A protein surface that mixes exposed hydrocarbon with charged groups poses a double problem: a binder must cover the nonpolar patches without stripping water from charges it cannot pair. The site considered here, a largely helical face of a DUF6988 family protein from Vibrionaceae, has aromatic and aliphatic side chains among acidic and basic ones. All structures and binding effects below are computed, not measured.

The target sequence is: MADFQDLIRSCNGLISQIKVKHSPRNATAVALMDLCYEHSASIDILCQQKRYGAAAALFRPCVEAYIRGAWVLYCATDSQVDETINGTKKGKPLSSLVAELSQYEATYEFLNQYAKTRLKNTLDSLSHGTSVQILNRFDGKSVRFIADDDVVRTLLREACFFALLSHSAIAEIAQDQSLEAKVLCLFDDMMKCV

The starting 80-residue minibinder is: MLEEFLEAAKKGGFTNREKINYKAFELMLKMMEDDFFFSDVSEDEKEKPLEKFREALAKYAKKLFKNSEKLNPDDDELEI

This is the structural model for those sequences.
């Protein structure tokens, strides 16, 4: 748990002075990736305060910000980027964005399988206080997902992963080799913790 | 697959971006293999997505190997 929290915190301030070539696509993608990290950092803070229900509720917004940022970066047409900025249409469903990302680069399939079955059910269970969480608190069952150290560790691991992914995307958008080198070190450190 | 990637990396040059992408995908695979995260899902429901992702990762590694050979065919020194 502390290892993932330390990695999330190591990202703080890395992009505060970043320079990005100005375009609607780059600005939108960077804003969404920054939002992804803000949610990861908030999950860390809420877990420090033992506010695990609130921390879990931020995981879906965290993952969605990354997916939408990546979709804007790699998949969206210029018209779709403009529509996103102007708020003229409702956003696509998460599953549609992951499907497009998987067609762009097959390794994004990880995200698609999460969205279709695992991510949706897991996020709903973690963020809405499902009957599983409520029953475990009142029924005396041995598993309490929100208060279980293994569940909290999993949440922080996932938040850490998306914190690193968001910074990798920002480094790519900015073409910043120094930031890329720092992100690579963070991924190396995360590999040691999993 | 990882062993094949490491061997290919010794023969070709990878940029920091390529290394990051491979490590991120390797982490994705490890997270998908974590039974605790998917404890409510049957083993059959886990295995098909894992197989599909392993295939996608193998294709990605193969693409990196081909690109590395074109750009830096003699570079034996890489960090992965």
């Amino acid at each position: 748990m502390a290892d993932f929290q330390d990695l999330i915190r190591s990202c703080n301030g890395l992009i505060s002075q970043i320079k990005v070539k100005h375009s609607p696509r780059n600005a939108t993608a960077v804003a969404l990736m920054d939002l992804c990290y803000e949610h990861s950092a908030s999950i860390d803070i809420l877990c420090q305060q033992k506010r695990y229900g609130a921390a879990a509720a931020l995981f879906r917004p965290c993952v969605e910000a990354y997916i939408r940022g990546a979709w804007v970066l790699y998949c969206a047409t210029d018209s779709q980027v403009d529509e996103t900025i102007n708020g003229t249409k409702k956003g696509k469903p998460l599953s549609s964005l992951v499907a497009e990302l998987s067609q762009y680069e097959a390794t994004y399939e990880f995200l698609n399988q999460y969205a279709k079955t695992r991510l949706k059910n897991t996020l709903d269970s973690l963020s809405h206080g499902t009957s599983v969480q409520i029953l475990n608190r009142f029924d005396g069952k041995s598993v309490r997902f929100i208060a279980d150290d293994d569940v909290v560790r999993t949440l922080l691991r996932e938040a850490c992963f998306f914190a690193l992914l968001s910074h990798s995307a920002i480094a790519e958008i900015a073409q910043d080799q120094s930031l890329e080198a720092k992100v690579l070190c963070l991924f190396d450190d995360m590999m040691k913790c999993v | 697959m990882l062993e094949e990637f490491l061997e290919a990396a010794k023969k070709g040059g990878f940029t920091n971006r390529e290394k990051i992408n491979y490590k991120a995908f390797e982490l994705m695979l490890k997270m998908m293999e974590d039974d605790f995260f998917f404890s409510d899902v049957s083993e059959d429901e886990k295995e098909k997505p894992l197989e599909k992702f392993r295939e996608a990762l193998a294709k990605y590694a193969k693409k990196l190997f081909k690109n590395s050979e074109k750009l830096n065919p003699d570079d034996d020194e890489l960090e992965i």

Residues numbered above 100 are the target's, and the rest are the binder's unless stated otherwise. The binder meets the target through its second helix, the following loop and its third helix. Each variant is compared with the parent sequence, meaning the best design so far.

We begin with D34L/Y60Q. Loop residue Asp34 forms a salt bridge with Arg157, and Tyr60, in the third helix, rests on Glu105 and Thr107. The predicted verdict is strongly destabilizing for binding. Leu34 meets Val194 instead, Gln60 keeps only Thr107, and the binder shifts. Losing an ion pair and a broad ring together may loosen two separate anchors.

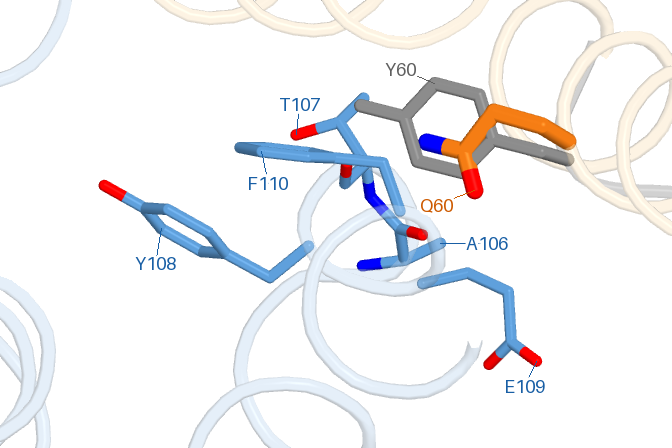
Y60Q near target Thr107 and Glu109, with the old binder overlaid on the new pose; in close-ups, old side chains are gray, new ones orange and target residues blue. Only one of the repeated predictions is pictured each time, with dashes for its possible hydrogen bonds; the text follows the consensus of the predictions, so the two can differ.

In R17N/F37L/P49N, second-helix Arg17 touches Glu172 and pairs with Glu180, loop residue Phe37 contacts Tyr114 and Glu158, and third-helix Pro49 grazes Gln113. With these substitutions, predicted binding holds about steady, and the parent stays. Asn17 keeps Glu172, Leu37 only brushes Leu119 and Thr122, and Asn49 lies against Gln113. The Glu180 salt bridge appears dispensable.

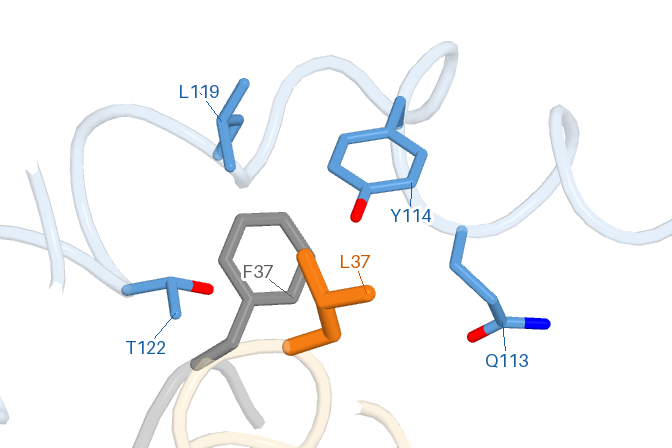
F37L with target Gln113, Tyr114, Leu119 and Thr122, the old binder overlaid on the new pose.

L27E/F37S changes Phe37 along with Leu27, which sits in the second helix against Phe161, Phe187, Met190, Met191 and Val194. The pair sharply lowers predicted affinity. No reliable bound structure emerges, but burying a carboxylate among those nonpolar groups would plausibly be costly.

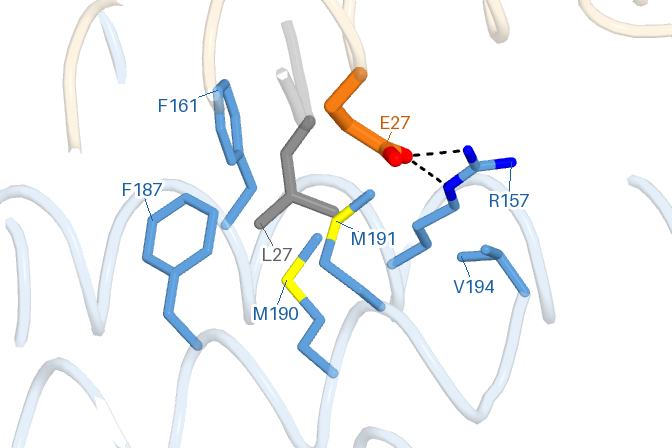
L27E among target Phe161, Phe187, Met190, Met191 and Val194.

F25Q/F36H/Y60R replaces three aromatic residues: second-helix Phe25 on Thr107, loop residue Phe36 on Asp150, Val151 and Thr154, and Tyr60 on Glu105 and Thr107. It weakens modelled binding. The binder moves, Gln25 meets Phe110, and neither His36 nor Arg60 holds a lasting contact. The polar replacements seem to cover the surface less well.

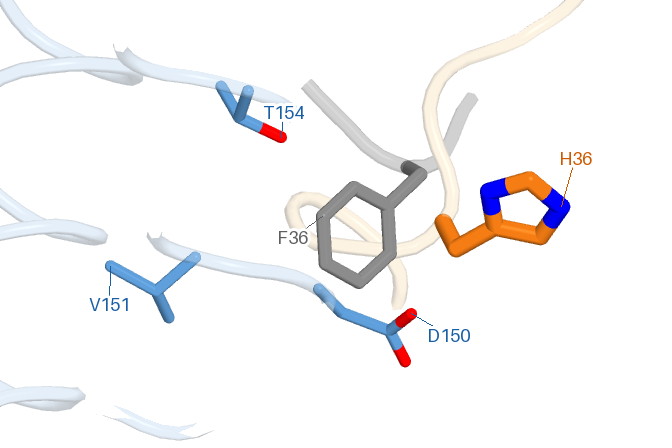
F36H beside target Asp150, Val151 and Thr154.

Next comes K19Y/D35E/F37Y. Second-helix Lys19 leans on Leu184, loop residue Asp35 has no regular partner, and Phe37 contacts Tyr114 and Glu158. The computed effect on binding is strongly destabilizing. Tyr19 retains Leu184 and Tyr37 hydrogen-bonds to the Arg118 backbone, but in the shifted complex Ile20 leaves Glu180 and Val183. A new hydrogen bond need not repay disturbed packing.

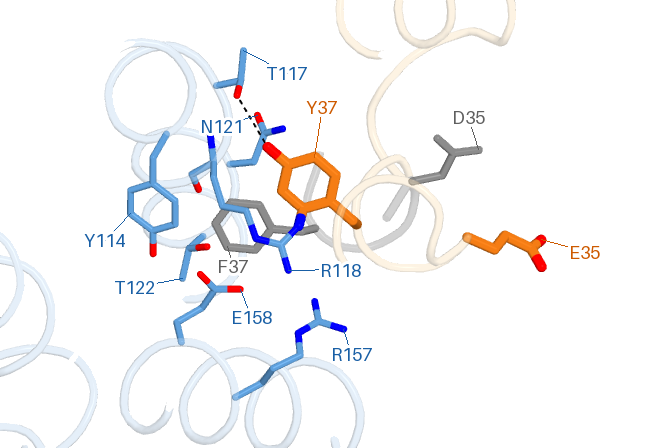
F37Y and D35E near target Tyr114, Arg118, Arg157 and Glu158.

M32F/F38H alters second-helix Met32, which skims Phe110, and loop residue Phe38, which lies against Arg118. When both are introduced, predicted binding declines. Phe32 takes over Arg118, while His38 only grazes Asp150 and Arg153. The added bulk or the lost loop contact may drive the accompanying change of pose.

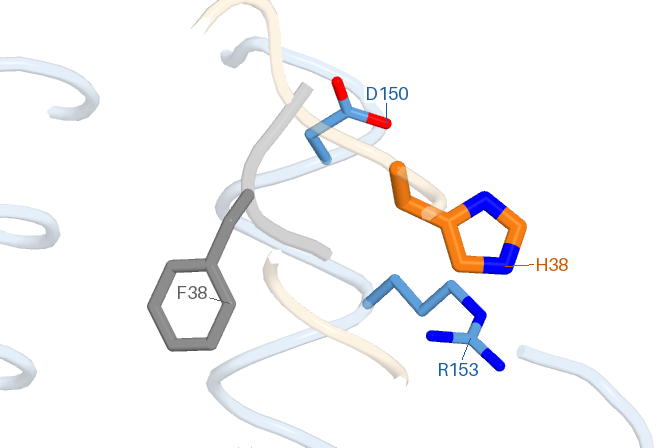
F38H near target Asp150 and Arg153, with the old binder overlaid on the new pose.

L27M/F37W/F38V reshapes Leu27 in its nonpolar pocket, Phe37 on Tyr114 and Glu158, and Phe38 on Arg118. The combination lowers expected affinity. Met27 keeps the pocket apart from Phe187, both new loop residues disengage, and the binder shifts. Staying hydrophobic is apparently insufficient when shape changes.

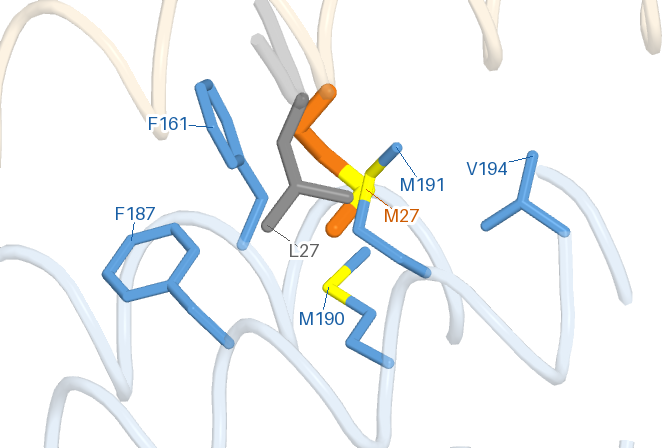
L27M with target Phe161, Phe187, Met190, Met191 and Val194.

R17N/K52R/K63F changes three salt-bridging residues: Arg17, paired with Glu180, and third-helix Lys52 and Lys63, paired with Glu109 and Glu105. It greatly weakens predicted binding. In the displaced binder, Asn17 meets the target's Tyr74 and hydrogen-bonds to Tyr108, Arg52 barely reaches Gln113 and Lys116, and Phe63 finds no stable partner. Since R17N was tolerated earlier, suspicion falls on the lysine substitutions.

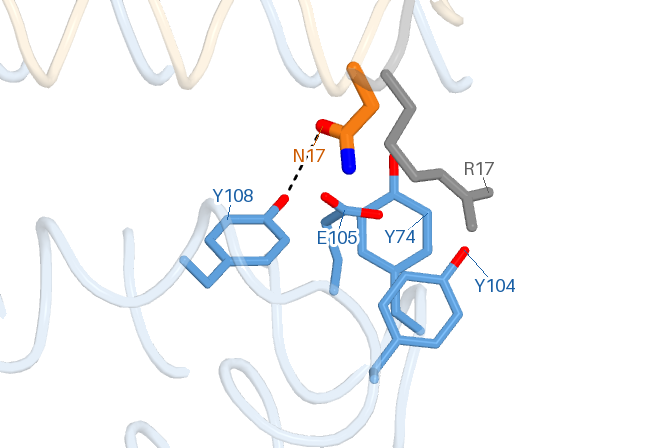
R17N near target Tyr74, Tyr104, Glu105 and Tyr108, with the old binder overlaid on the new pose.

R17M/M31I stays within the second helix, where Arg17 contacts Glu172 and Glu180, and Met31 contacts Arg157 and Phe161. The prediction is stabilizing for binding, and this variant becomes the parent sequence. Met17 lies along both glutamates without a salt bridge, while Ile31 keeps its neighbours and adds Glu158. Charged side chains have hydrocarbon stems, and packing against them may explain the gain, though neither substitution is tested alone.

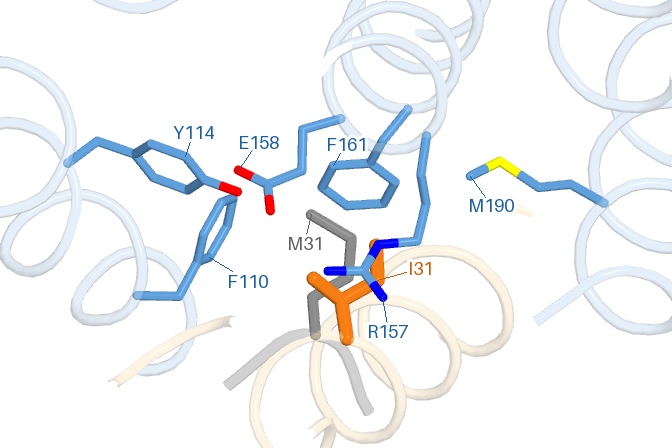
M31I among target Phe110, Tyr114, Arg157, Glu158 and Phe161.

M17Q/K23H changes that methionine, on Glu172 and Glu180, and second-helix Lys23, which touches Leu184 and pairs with Asp188. With these changes, modelled binding falls. Gln17 trades its packing for a hydrogen bond to Ser168, and His23 settles on Phe187. Histidine is shorter than lysine and mostly neutral, which probably costs the ion pair.

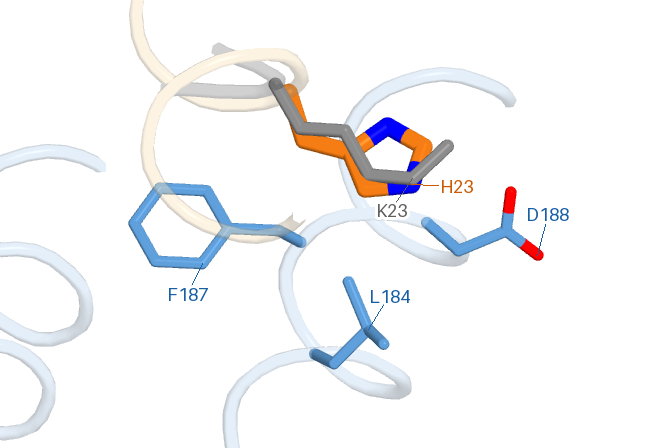
K23H beside target Leu184, Phe187 and Asp188.

In A24V/F25S/V41N, second-helix Ala24 touches Phe187, Phe25 now covers Thr107 and Phe110, and loop residue Val41 has no lasting contact. The substitutions reduce predicted affinity. Val24 additionally reaches Phe161 and Leu165, but Ser25 only skims Thr107, and Asn41 remains unengaged. Losing the ring may outweigh the valine's extra packing.

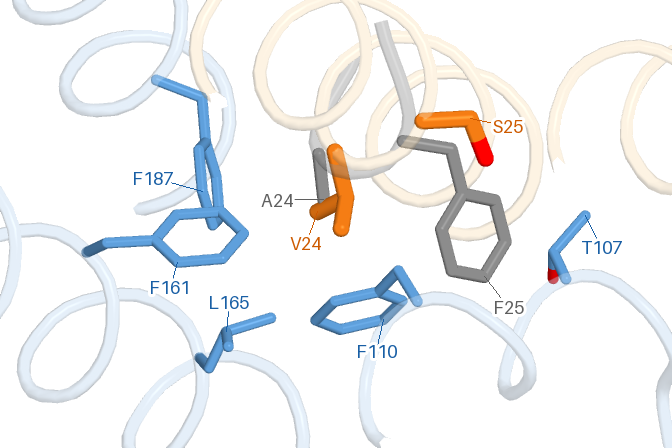
A24V and F25S with target Thr107, Phe110, Phe161, Leu165 and Phe187.

M28Q/I31V alters second-helix Met28, which lies against Phe110, Tyr114 and Phe161, and Ile31, on Arg157, Glu158 and Phe161. It weakens computed binding. Gln28 keeps both phenylalanines and hydrogen-bonds to Tyr114, but Val31 retains only Arg157, and the Asp34 salt bridge disappears. An amide among aromatic rings and a smaller neighbour could both contribute.

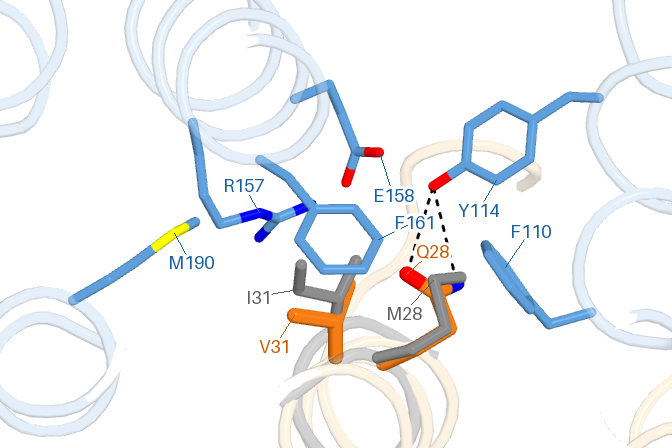
M28Q and I31V near target Phe110, Tyr114, Arg157 and Phe161.

M28V/D34Q/F37G changes Met28 among the same rings, Asp34 at Arg157, and Phe37, which in this parent touches Gln113, Tyr114, Arg118 and Glu158. The predicted result is strongly destabilizing for binding. The pose moves, leaving Val28 on Tyr114 and Phe161, Gln34 hydrogen-bonded to Arg157 and the Val194 backbone, and Gly37 detached. A neutral amide and a flexible glycine may anchor the loop poorly.

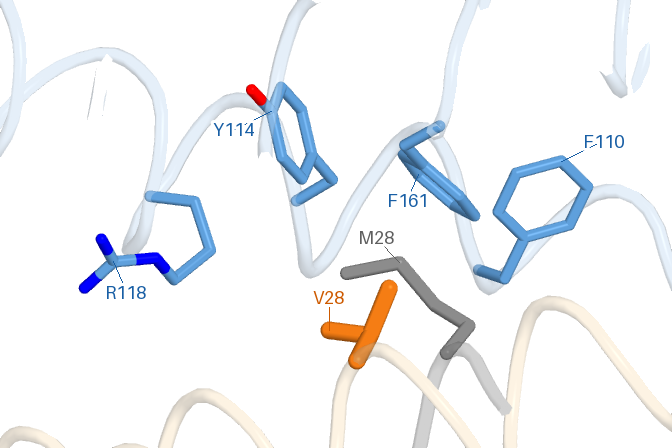
M28V with target Phe110, Tyr114, Arg118 and Phe161.

K19Q/M28V/S39G combines the same Met28 substitution with changes at Lys19, on Leu184, and Ser39, a loop residue without a steady partner. Predicted binding improves, and the variant is carried forward as the parent sequence. Gln19 keeps Leu184, Val28 fits against Phe110 and Phe161, and Gly39 stays unengaged. The contacts do not explain the gain. Valine is evidently acceptable here, however, which points to the loop substitutions in the preceding loss.

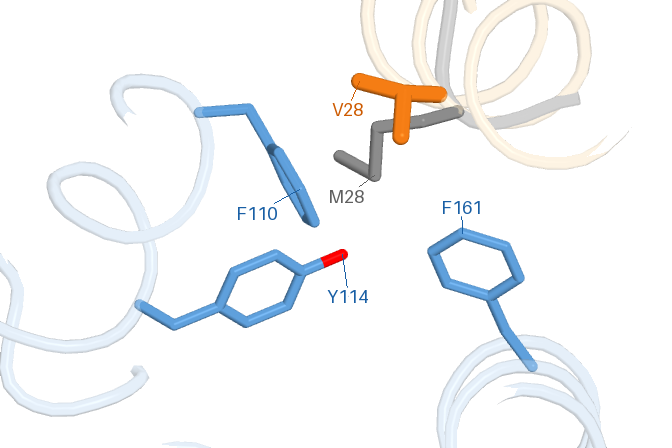
M28V beside target Phe110, Tyr114 and Phe161.

K11N/L27I/V41I changes Leu27 in its pocket and two residues without regular contacts, first-helix Lys11 and loop residue Val41. It leaves expected affinity about the same and is not retained. Ile27 keeps the pocket except for Val194, Asn11 stays unengaged, and Ile41 grazes Asn121. The pocket seems to accept either branched isomer.

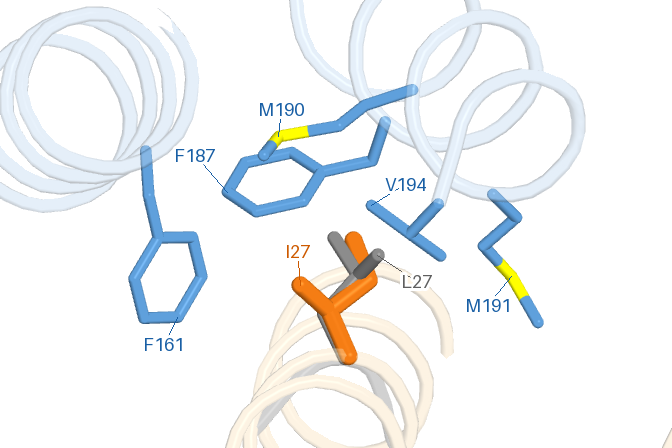
L27I among target Phe161, Phe187, Met190, Met191 and Val194.

F25T/F53S replaces Phe25, on Thr107, and third-helix Phe53, on Thr107 and Phe110. It greatly weakens modelled binding. Thr25 barely reaches those residues, Ser53 loses them, and the binder shifts. Small hydroxyl-bearing side chains probably cannot cover this patch and may also loosen the binder's own helical packing.

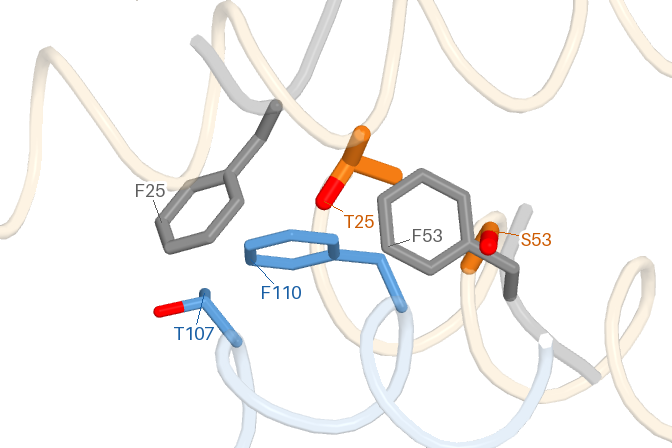
F25T and F53S beside target Thr107 and Phe110.

L27E/V28L/F53L changes Leu27 in its pocket, Val28 on Phe110 and Phe161, and Phe53 on Thr107 and Phe110. The computed verdict is strongly destabilizing for binding, with no trustworthy complex to inspect. Both variants carrying Glu27 behave this way, making the buried charge the likeliest cause, although it is never isolated.

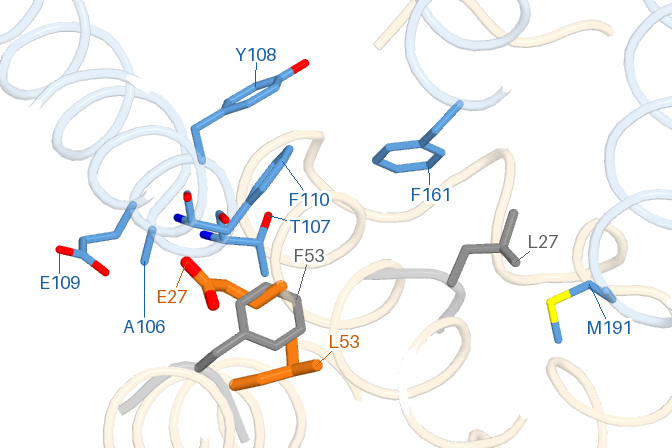
L27E and F53L near target Thr107, Phe110, Phe161 and Met191, with the variant overlaid on the earlier design's pose.

The best design overall carries R17M/K19Q/M28V/M31I/S39G. It is predicted to bind far better than the starting sequence, with a confidently modelled interface.

Its sequence is: MLEEFLEAAKKGGFTNMEQINYKAFELVLKIMEDDFFFGDVSEDEKEKPLEKFREALAKYAKKLFKNSEKLNPDDDELEI

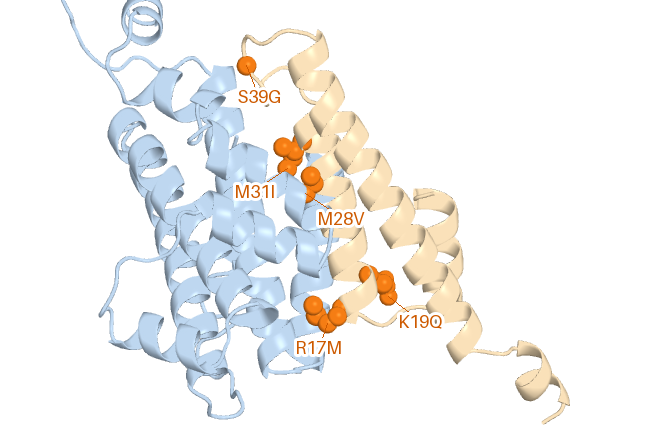
The final complex, with the target pale blue, the binder pale orange and side chains that differ from the start as orange spheres.

For this target, the predictions favor a nonpolar second helix laid across Phe110, Phe161, Phe187 and their neighbours. Ile20 and Ala24 contact Phe187, position 27 takes leucine or isoleucine, and position 28 takes valine or methionine. Methionine at 17 and isoleucine at 31 do well together against the sides of charged target residues. Aromatic rings at 25, 53 and 60 cover the region around Thr107, while the best design keeps the loop's phenylalanines at 36 to 38, although leucine at 37 can be tolerated.

Around this core, the predictions favor keeping Lys23 with Asp188, Asp34 with Arg157, Lys52 with Glu109 and Lys63 with Glu105. Because substitutions always come in groups, these individual preferences remain inferences. They argue for avoiding a charge at position 27, small polar replacements for the aromatic anchors, and trades of established packing or ion pairs for a lone hydrogen bond.